# Mutations in a minibinder against glutathione peroxidase

The target is a glutathione peroxidase from Bilateria.

Target sequence: MVNIINPVMMLLMLFYLTTVETSDNFFSFSVKQGEKIVPLSHYAGKVVLVVNVASECGYTDGHYKALVRLQDKLGSTEKFTVLAFPCNQFGNQEPGSYNEILSFAKKNYNVNFPIFSKVDVVGDNAPDVWSYLTENIKQPTWNFWKFLVDENGHVVEAWGPWISVEDITQDIIDVMEGNYSIKSRKRGEL

Starting binder sequence: MRVSDILDEEPTERMYSAAEIARLMEENPDAPYLVVRPNPRPGGRAAGFAKVGGRWYHFEADREALEELLRRFAEALRRLRRRR

Co-folded model of the target and the binder:
């Protein structure tokens, strides 16, 4: 007697396998930095603050200064980094080339964190890493959205530009120390 | 003092222009509030928040547009003082 596998059981097994295989993390992606392709696995094991930046925004001066201070404070531990992605989608406020953007950031702020090549952060042309960052939390609506990624590459929290870097510094430290709880978040959690 | 200590609710996620804020102020009878962080860089833009009609609007302006918004804000306050 030939045993026949139940089609429903086979469909459930396929569904289970596909749901398990859709789990990526931030460090599994690669991004452009000028002419280079940079695997984000280079940052694996660090807590990462991912920021869409612009040179000509009302939030530019305050955010760049605060991000440089944050990187100086926490980056020396080798357990944290800021990763910045220029984006021209909001108000056309990042029109420059990669080299112009780097020159602006270095000249005006002495930037001390990686700046990658300009990308879309929303819509069909966003690279897979930005789809990953946004799909289960918040879509950026302006420049200087901040996405907190834990040392395992999972998105923990996102904040709009009206939330300062100083306001989230303790949240970042808590994630670095393994003390962060969803119940302790102050905004958008209820 | 943090922005969250000043705003009694989250601002609009949409960014408004100074001209849009001025129009909102003209269309609403209540006194507006403005919170603006000036940009010290020459030619820089400022971001801010306006409370109009009970709602906090997130806005941005270059220097010229901000100066015009501030003129319209001052005029709105003078009209309210004359009514009181």
């Amino acid at each position: 007697m030939v045993n026949i596998i139940n089609p429903v059981m086979m469909l459930l097994m396929l569904f289970y396998l596909t749901t398990v295989e859709t789990s990526d993390n931030f460090f599994s992606f690669s991004v452009k930095q000028g002419e280079k392709i940079v695997p984000l696995s280079h940052y694996a094991g660090k807590v990462v603050l991912v920021v869409n930046v612009a040179s000509e925004c009302g939030y530019t001066d305050g955010h760049y200064k605060a991000l440089v201070r944050l990187q100086d404070k926490l980056g020396s531990t080798e357990k944290f980094t800021v990763l910045a992605f220029p984006c021209n989608q909001f108000g056309n406020q990042e029109p420059g080339s990669y080299n112009e953007i780097l020159s602006f950031a270095k000249k005006n702020y002495n930037v001390n964190f990686p700046i990658f090549s300009k990308v879309d952060v929303v819509g069909d042309n966003a690279p897979d890493v930005w789809s990953y960052l946004t799909e289960n939390i918040k879509q950026p609506t302006w420049n200087f959205w901040k996405f907190l990624v834990d040392e395992n590459g999972h998105v923990v929290e996102a904040w709009g530009p009206w939330i300062s870097v100083e306001d989230i510094t303790q949240d970042i430290i808590d994630v670095m120390e393994g003390n962060y709880s969803i119940k302790s978040r102050k905004r958008g959690e209820l | 003092m943090r922005v969250s200590d000043i705003l009694d609710e989250e601002p609009t996620e949409r960014m408004y222009s100074a001209a849009e804020i001025a129009r909102l102020m003209e269309e609403n009878p209540d006194a507006p509030y403005l919170v603006v962080r000036p940009n010290p860089r020459p030619g820089g833009r400022a971001a801010g928040f306006a409370k109009v009609g009970g709602r906090w609007y997130h806005f941005e302006a270059d220097r010229e547009a901000l100066e015009e918004l501030l003129r319209r804000f001052a005029e709105a306050l003078r009209r309210l003082r004359r009514r009181r």

Every structure and every effect on binding described here is computed, not measured.

## Step 1: P38Y

The binder's P38 sits in a loop and makes no consistent contact with the target. With tyrosine there, the design ranks worse than the start, which remains the working design.

Y38 finds no partner either, but the binder shifts. Its R37, N39 and R45 gain contacts with target Y59, C57 and Q93, while its E13 loses a salt bridge to target K138 and contacts with T141 and W162. Proline may act indirectly, by holding the loop in shape.

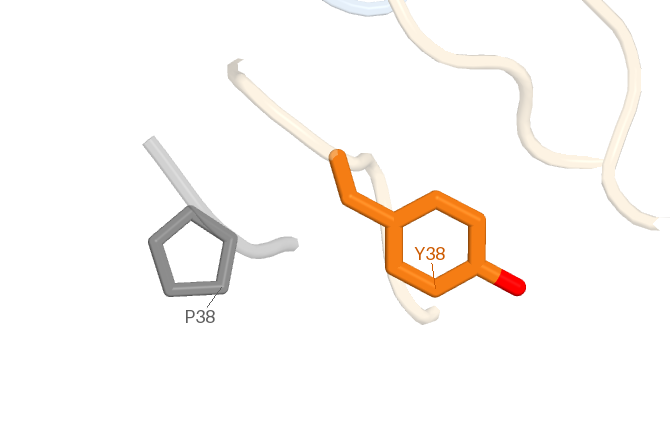
P38Y, with the old side chain in gray and the new in orange; target residues, blue in these close-ups, are too distant to be drawn here. Dashes in these pictures mark polar contacts in a single prediction; a bond that most other predictions lack is treated as absent in the text.

## Step 2: R45Y

Binder loop residue R45 hydrogen-bonds to the backbone of target E56. The tyrosine variant is a far poorer predicted binder and is dropped.

It cannot be placed reliably on the target, so its contacts are unknown. A stiff aromatic ring may be a poor substitute for arginine's long, flexible hydrogen-bond donor.

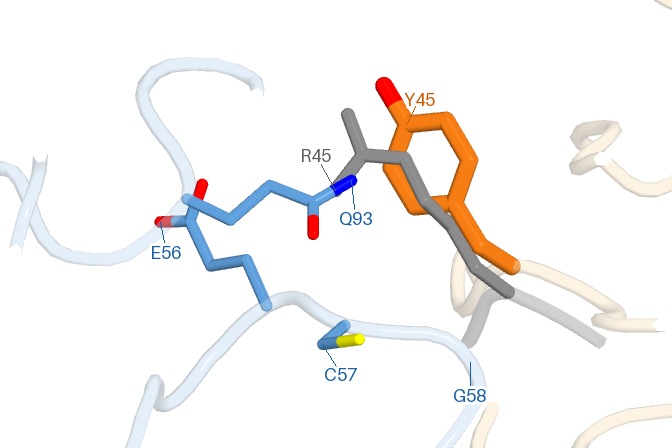
R45Y with target E56, C57, G58 and Q93.

## Step 3: A47S

A47, on the binder's second strand, rests against target G58 and Y59. Serine is expected to reduce affinity sharply, so alanine stays.

No trustworthy binding arrangement emerges. Serine adds little bulk, which suggests that the trouble is a polar hydroxyl at a spot suited to nonpolar contact.

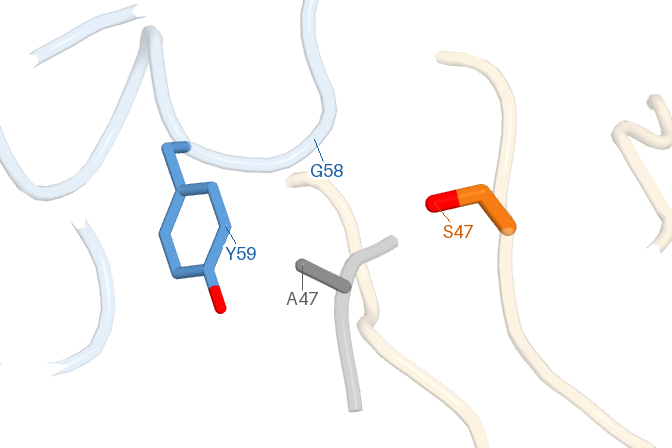
A47S laid onto the earlier design's pose, with target G58 and Y59.

## Step 4: A47V

The same alanine, lying against target G58 and Y59, becomes valine. This design ranks better and becomes the working design.

V47 keeps the same partners. Its extra methyl groups probably fill the space beside the glycine and the tyrosine ring more fully, and a β-branched side chain also suits a strand.

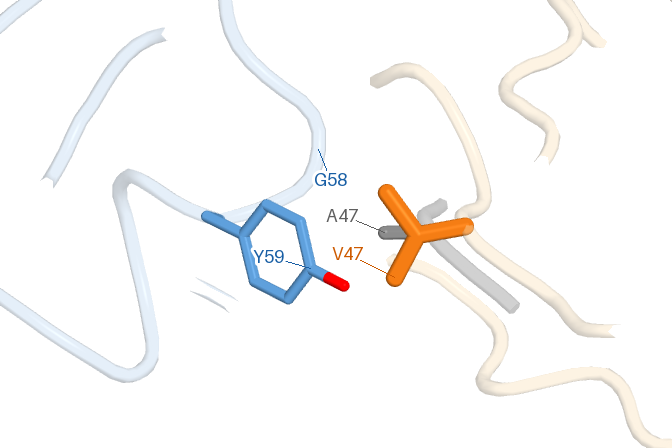
A47V with target G58 and Y59.

## Step 5: R41Y

In the working design, binder loop residue R41 leans on target D61 and hydrogen-bonds to N108. Tyrosine is expected to hurt binding and is not kept.

The binder docks differently, with Y41 against target G62, H63, A66 and S164, hydrogen-bonded to E166 and the backbone of V165. These contacts look favorable and do not explain the result on their own. They may come at the cost of a better fit in the earlier orientation.

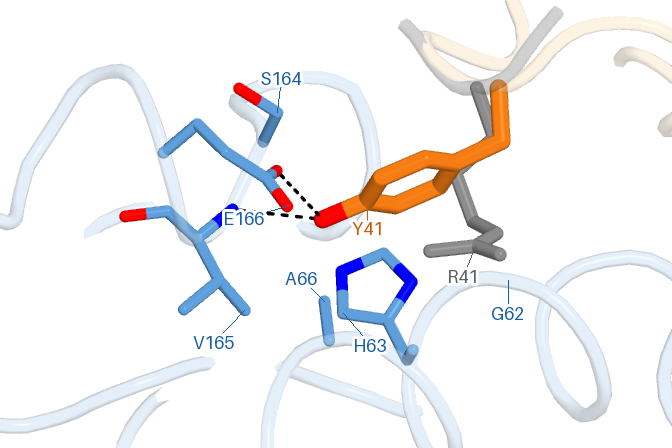
R41Y, with the old binder laid onto the new pose, beside target G62, H63, A66, S164, V165 and E166.

## Step 6: R37A

R37, in a binder loop, has no lasting contact with the target. Trimming it to alanine gives a design that ranks far worse, and arginine is retained.

The prediction no longer settles on a dependable complex. With no direct interaction to lose, the contacts offer no explanation.

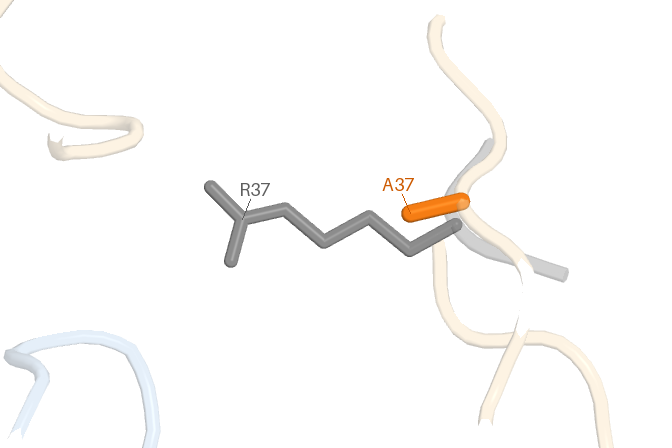
R37A laid onto the earlier design's pose, with no target residue near enough to draw.

## Step 7: R45Y

With valine at 47, binder R45 lies against target Q93 as well as hydrogen-bonding to the E56 backbone. Tyrosine here makes a poorer predicted binder, leaving the working design unchanged.

Y45 only grazes target E56, G58 and Q93. Binder E60 picks up target W142 but loses its hydrogen bond to the G58 backbone, and binder R41 leaves target D61. The ring seems to unsettle its neighbors while offering little itself.

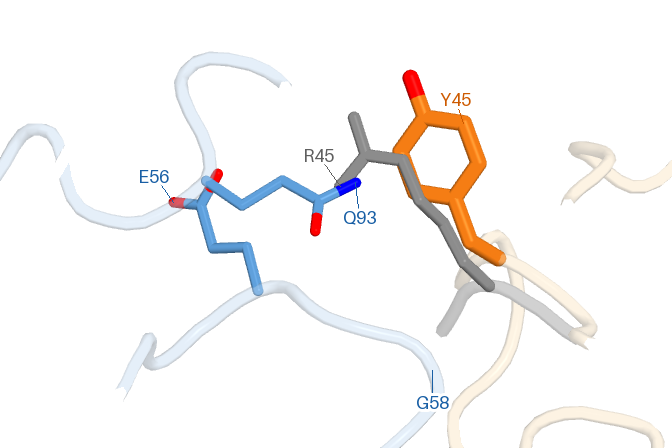
R45Y with target E56, G58 and Q93.

## Step 8: P11R

P11, in the binder's N-terminal loop, sits against target W162. Arginine is expected to reduce affinity, so proline stays.

R11 hardly reaches W162, and nearby binder E13 loses its K138 salt bridge and its contacts with T141 and W162. Proline's compact ring is a good partner for tryptophan, and its rigidity probably helps position the rest of this loop.

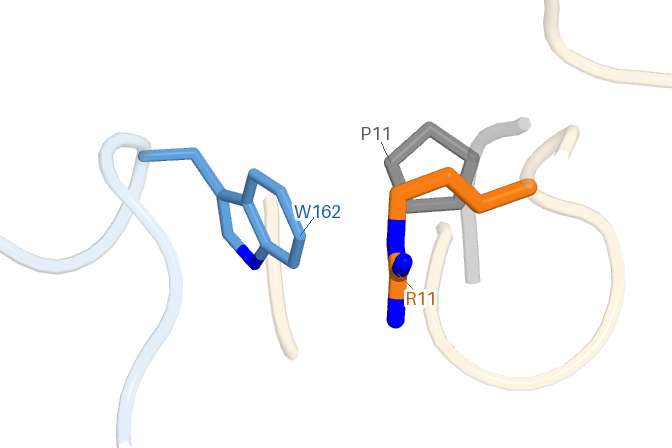
P11R, with the old binder laid onto the new pose, beside target W162.

## Step 9: E60D

On the binder's third strand, E60 hydrogen-bonds to target Q93 and the backbone of G58. Shortening it to aspartate gives a better predicted binder, and the working design now carries A47V+E60D.

D60 keeps the bond to Q93, gives up the one to G58 and settles against target W142. Elsewhere, binder E13, R41 and R45 lose contacts with target W162, D61 and E56, respectively. The shorter acid may fit more snugly between Q93 and W142, enough to outweigh those losses.

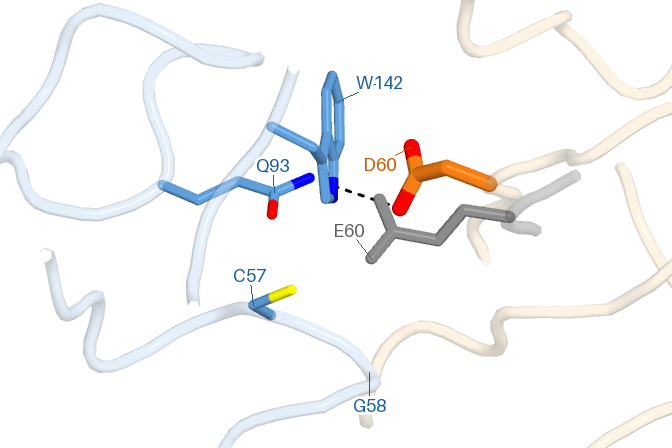
E60D with target C57, G58, Q93 and W142.

## Step 10: R37A

Binder R37 now brushes target Y59. Replacing it with alanine leaves the design ranking about the same, and the mutation is not adopted.

A37 has no regular target contact, so arginine's light touch appears to contribute little. The same mutation was very costly in step 6, before E60D, which shows how much a predicted effect can depend on the surrounding sequence.

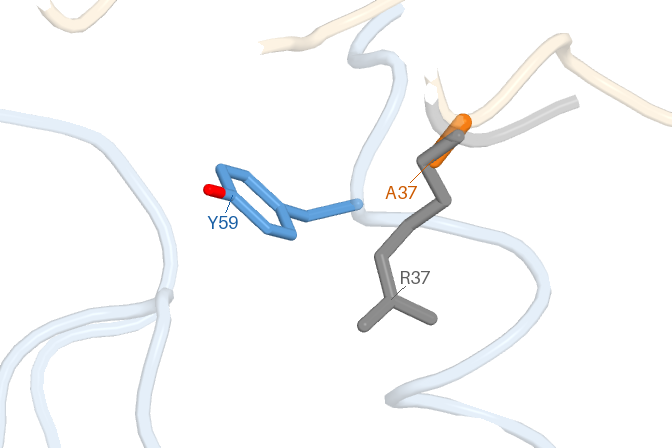
R37A with target Y59.

## Step 11: V47A

Binder V47 covers target G58 and Y59. Going back to alanine is expected to hurt, and valine remains.

A47 touches Y59 but no longer G58, and binder E13 loses its backbone hydrogen bond to target T141. This agrees with step 4: valine's additional nonpolar bulk seems useful with either acid at position 60.

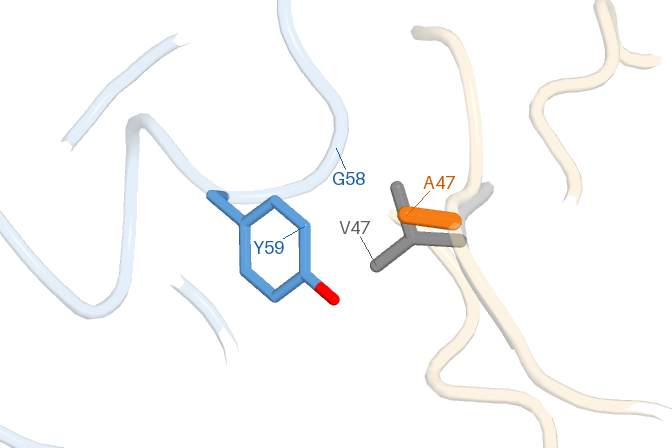
V47A with target G58 and Y59.

## Step 12: M15F

The binder's loop residue M15 lies against target W142. The phenylalanine variant ranks far worse and is set aside.

F15 still meets W142 and also reaches target Y59, so lost contact does not account for the drop. Methionine may bend to fit a space that a broad, rigid ring cannot occupy comfortably.

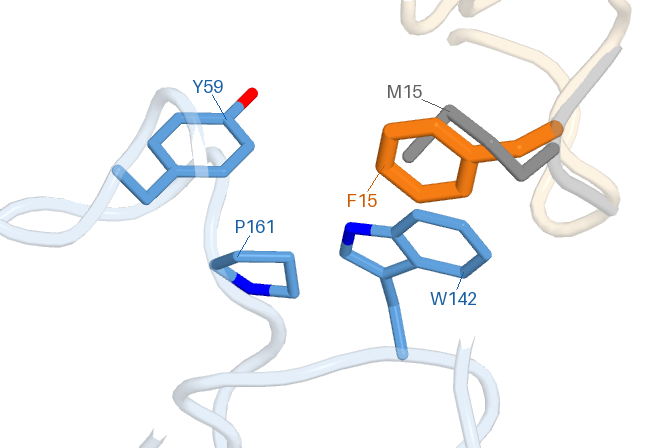
M15F with target Y59, W142 and P161.

## Step 13: E10P

E10, in the binder's N-terminal loop, hydrogen-bonds to target W162. Proline is expected to leave affinity essentially unchanged, and the working design keeps glutamate.

P10 lacks that bond and makes only glancing contact with E189 and L190 at the target's C-terminus. The hydrogen bond appears dispensable.

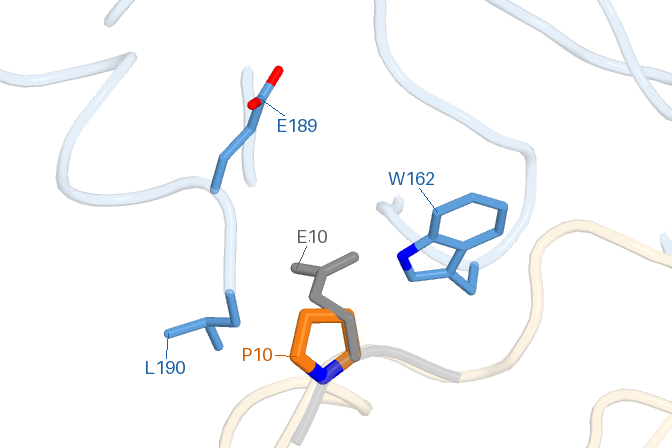
E10P with target W162, E189 and L190.

## Step 14: D60K

Binder D60 hydrogen-bonds to target Q93 and nestles against W142. Lysine is expected to reduce affinity greatly, so aspartate stays.

The variant has no credible docked position. Lysine is longer, reverses the charge and cannot accept a hydrogen bond through its side chain. Any of these could spoil a site that accommodates both acids and favors the shorter.

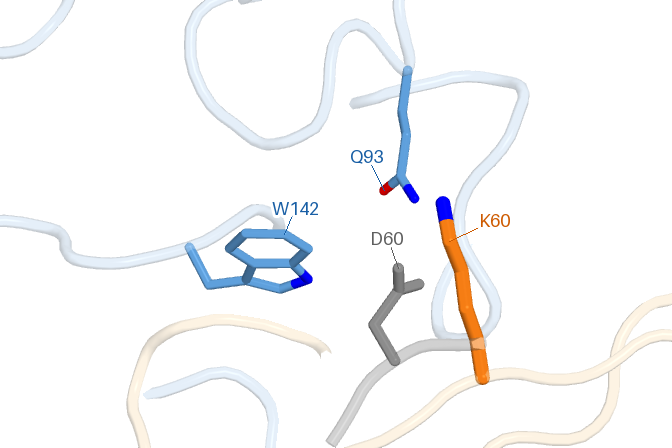
D60K with target Q93 and W142.

## Step 15: E10D

Binder E10, the hydrogen-bond partner of target W162, is shortened to aspartate. The result is neither a better nor a poorer predicted binder, and it is not carried forward.

D10 only skims W162. As with proline, losing the bond costs nothing evident, which suggests a tolerant position.

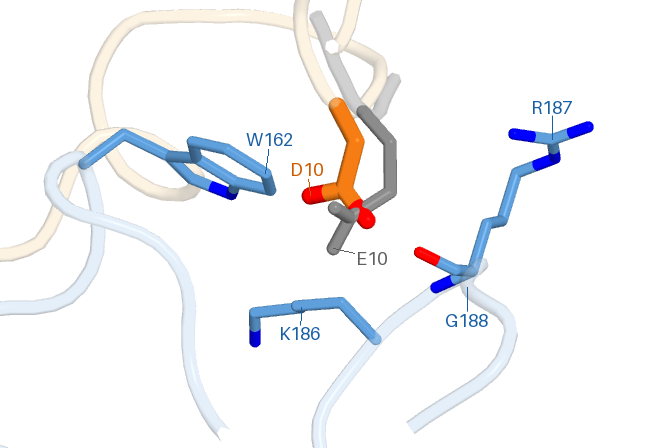
E10D with target W162, K186, R187 and G188.

## Step 16: V47D

The binder's valine against target G58 and Y59 is replaced by aspartate. The design ranks far worse, and V47 is kept.

D47 holds on to Y59 but loses G58. Although close to valine in size, it probably pays heavily for shielding a charge from water without a suitable partner. Together with serine's result, this points to a need for a nonpolar side chain.

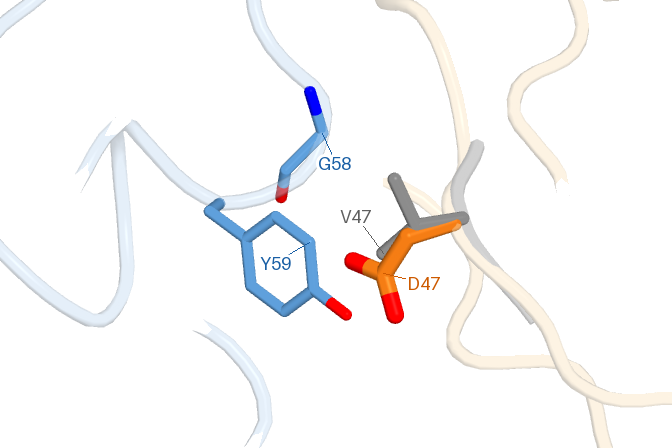
V47D with target G58 and Y59.

## Step 17: R37V

Binder R37, in marginal contact with target Y59, becomes valine. This is expected to enhance affinity, and the mutation joins the working design.

V37 sits properly against Y59. Binder L7 and E10 gain packing with target W162, while binder E13 loses its backbone hydrogen bond to T141. Since alanine brought no gain in this same background, the benefit probably comes from valine's nonpolar contact with the ring rather than from removing arginine.

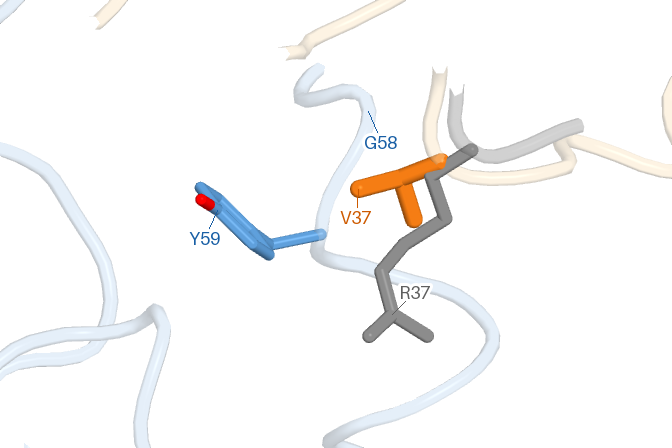
R37V with target G58 and Y59.

## Step 18: R45Y

In the current working design, binder R45 rests against target Q93. With tyrosine the design ranks worse, so arginine is retained.

Y45 also meets Q93, and its backbone hydrogen-bonds to that of target G58. Binder E13 regains its backbone bond to target T141 but loses its packing there, and binder L7 leaves W162. Tyrosine is disfavored even where arginine has no E56 bond to lose, so the ring's shape or the missing charge may be the common cause.

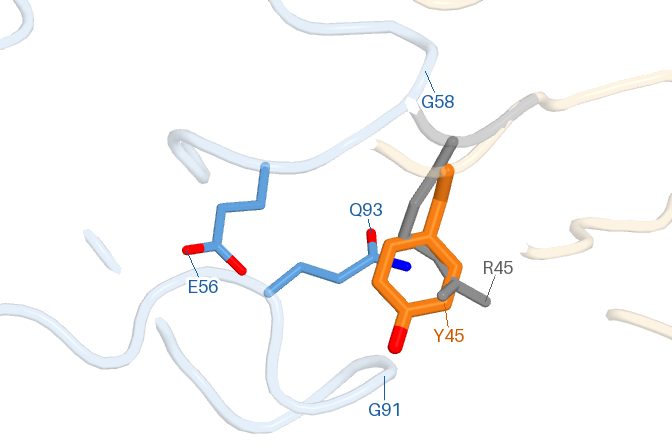
R45Y with target E56, G58, G91 and Q93.

## Final design

The best design overall carries R37V+A47V+E60D. It is a far better predicted binder than the start, and its interface is modelled with confidence.

Final binder sequence: MRVSDILDEEPTERMYSAAEIARLMEENPDAPYLVVVPNPRPGGRAVGFAKVGGRWYHFDADREALEELLRRFAEALRRLRRRR

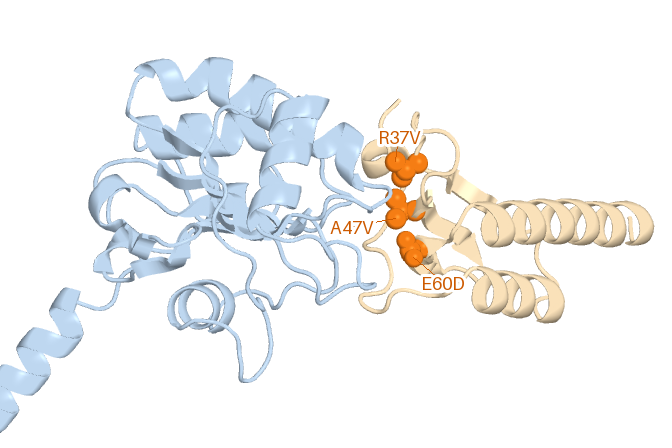
The final complex, with the target in pale blue, the binder in pale orange and side chains that differ from the start as orange spheres.

## What the predictions favor against this target

The modelled interface centers on the target's aromatic residues. Y59 and neighboring G58 favor compact nonpolar partners: binder V47 covers both, and V37 adds contact with Y59. Binder H58 hydrogen-bonds to Y59 and also lies against W162, which is further covered by binder L7, E10, P11 and F49. Of these, position 11 favors proline over arginine, while position 10 tolerated proline and aspartate before R37V was added.

Target Q93 and W142 favor a short acid at binder position 60, with flexible methionine at 15 against W142 and arginine at 45 against Q93. Binder R2 and S4 make polar contacts with target D167, E13 meets T141 and P40 meets D61, but these positions, like L7, F49 and H58, are untested.

The predictions argue against serine or aspartate at binder position 47, lysine at 60, phenylalanine at 15 and tyrosine at 38, 41 or 45. Overall they favor small refinements in fit over the addition of large rings, even when those rings make new contacts.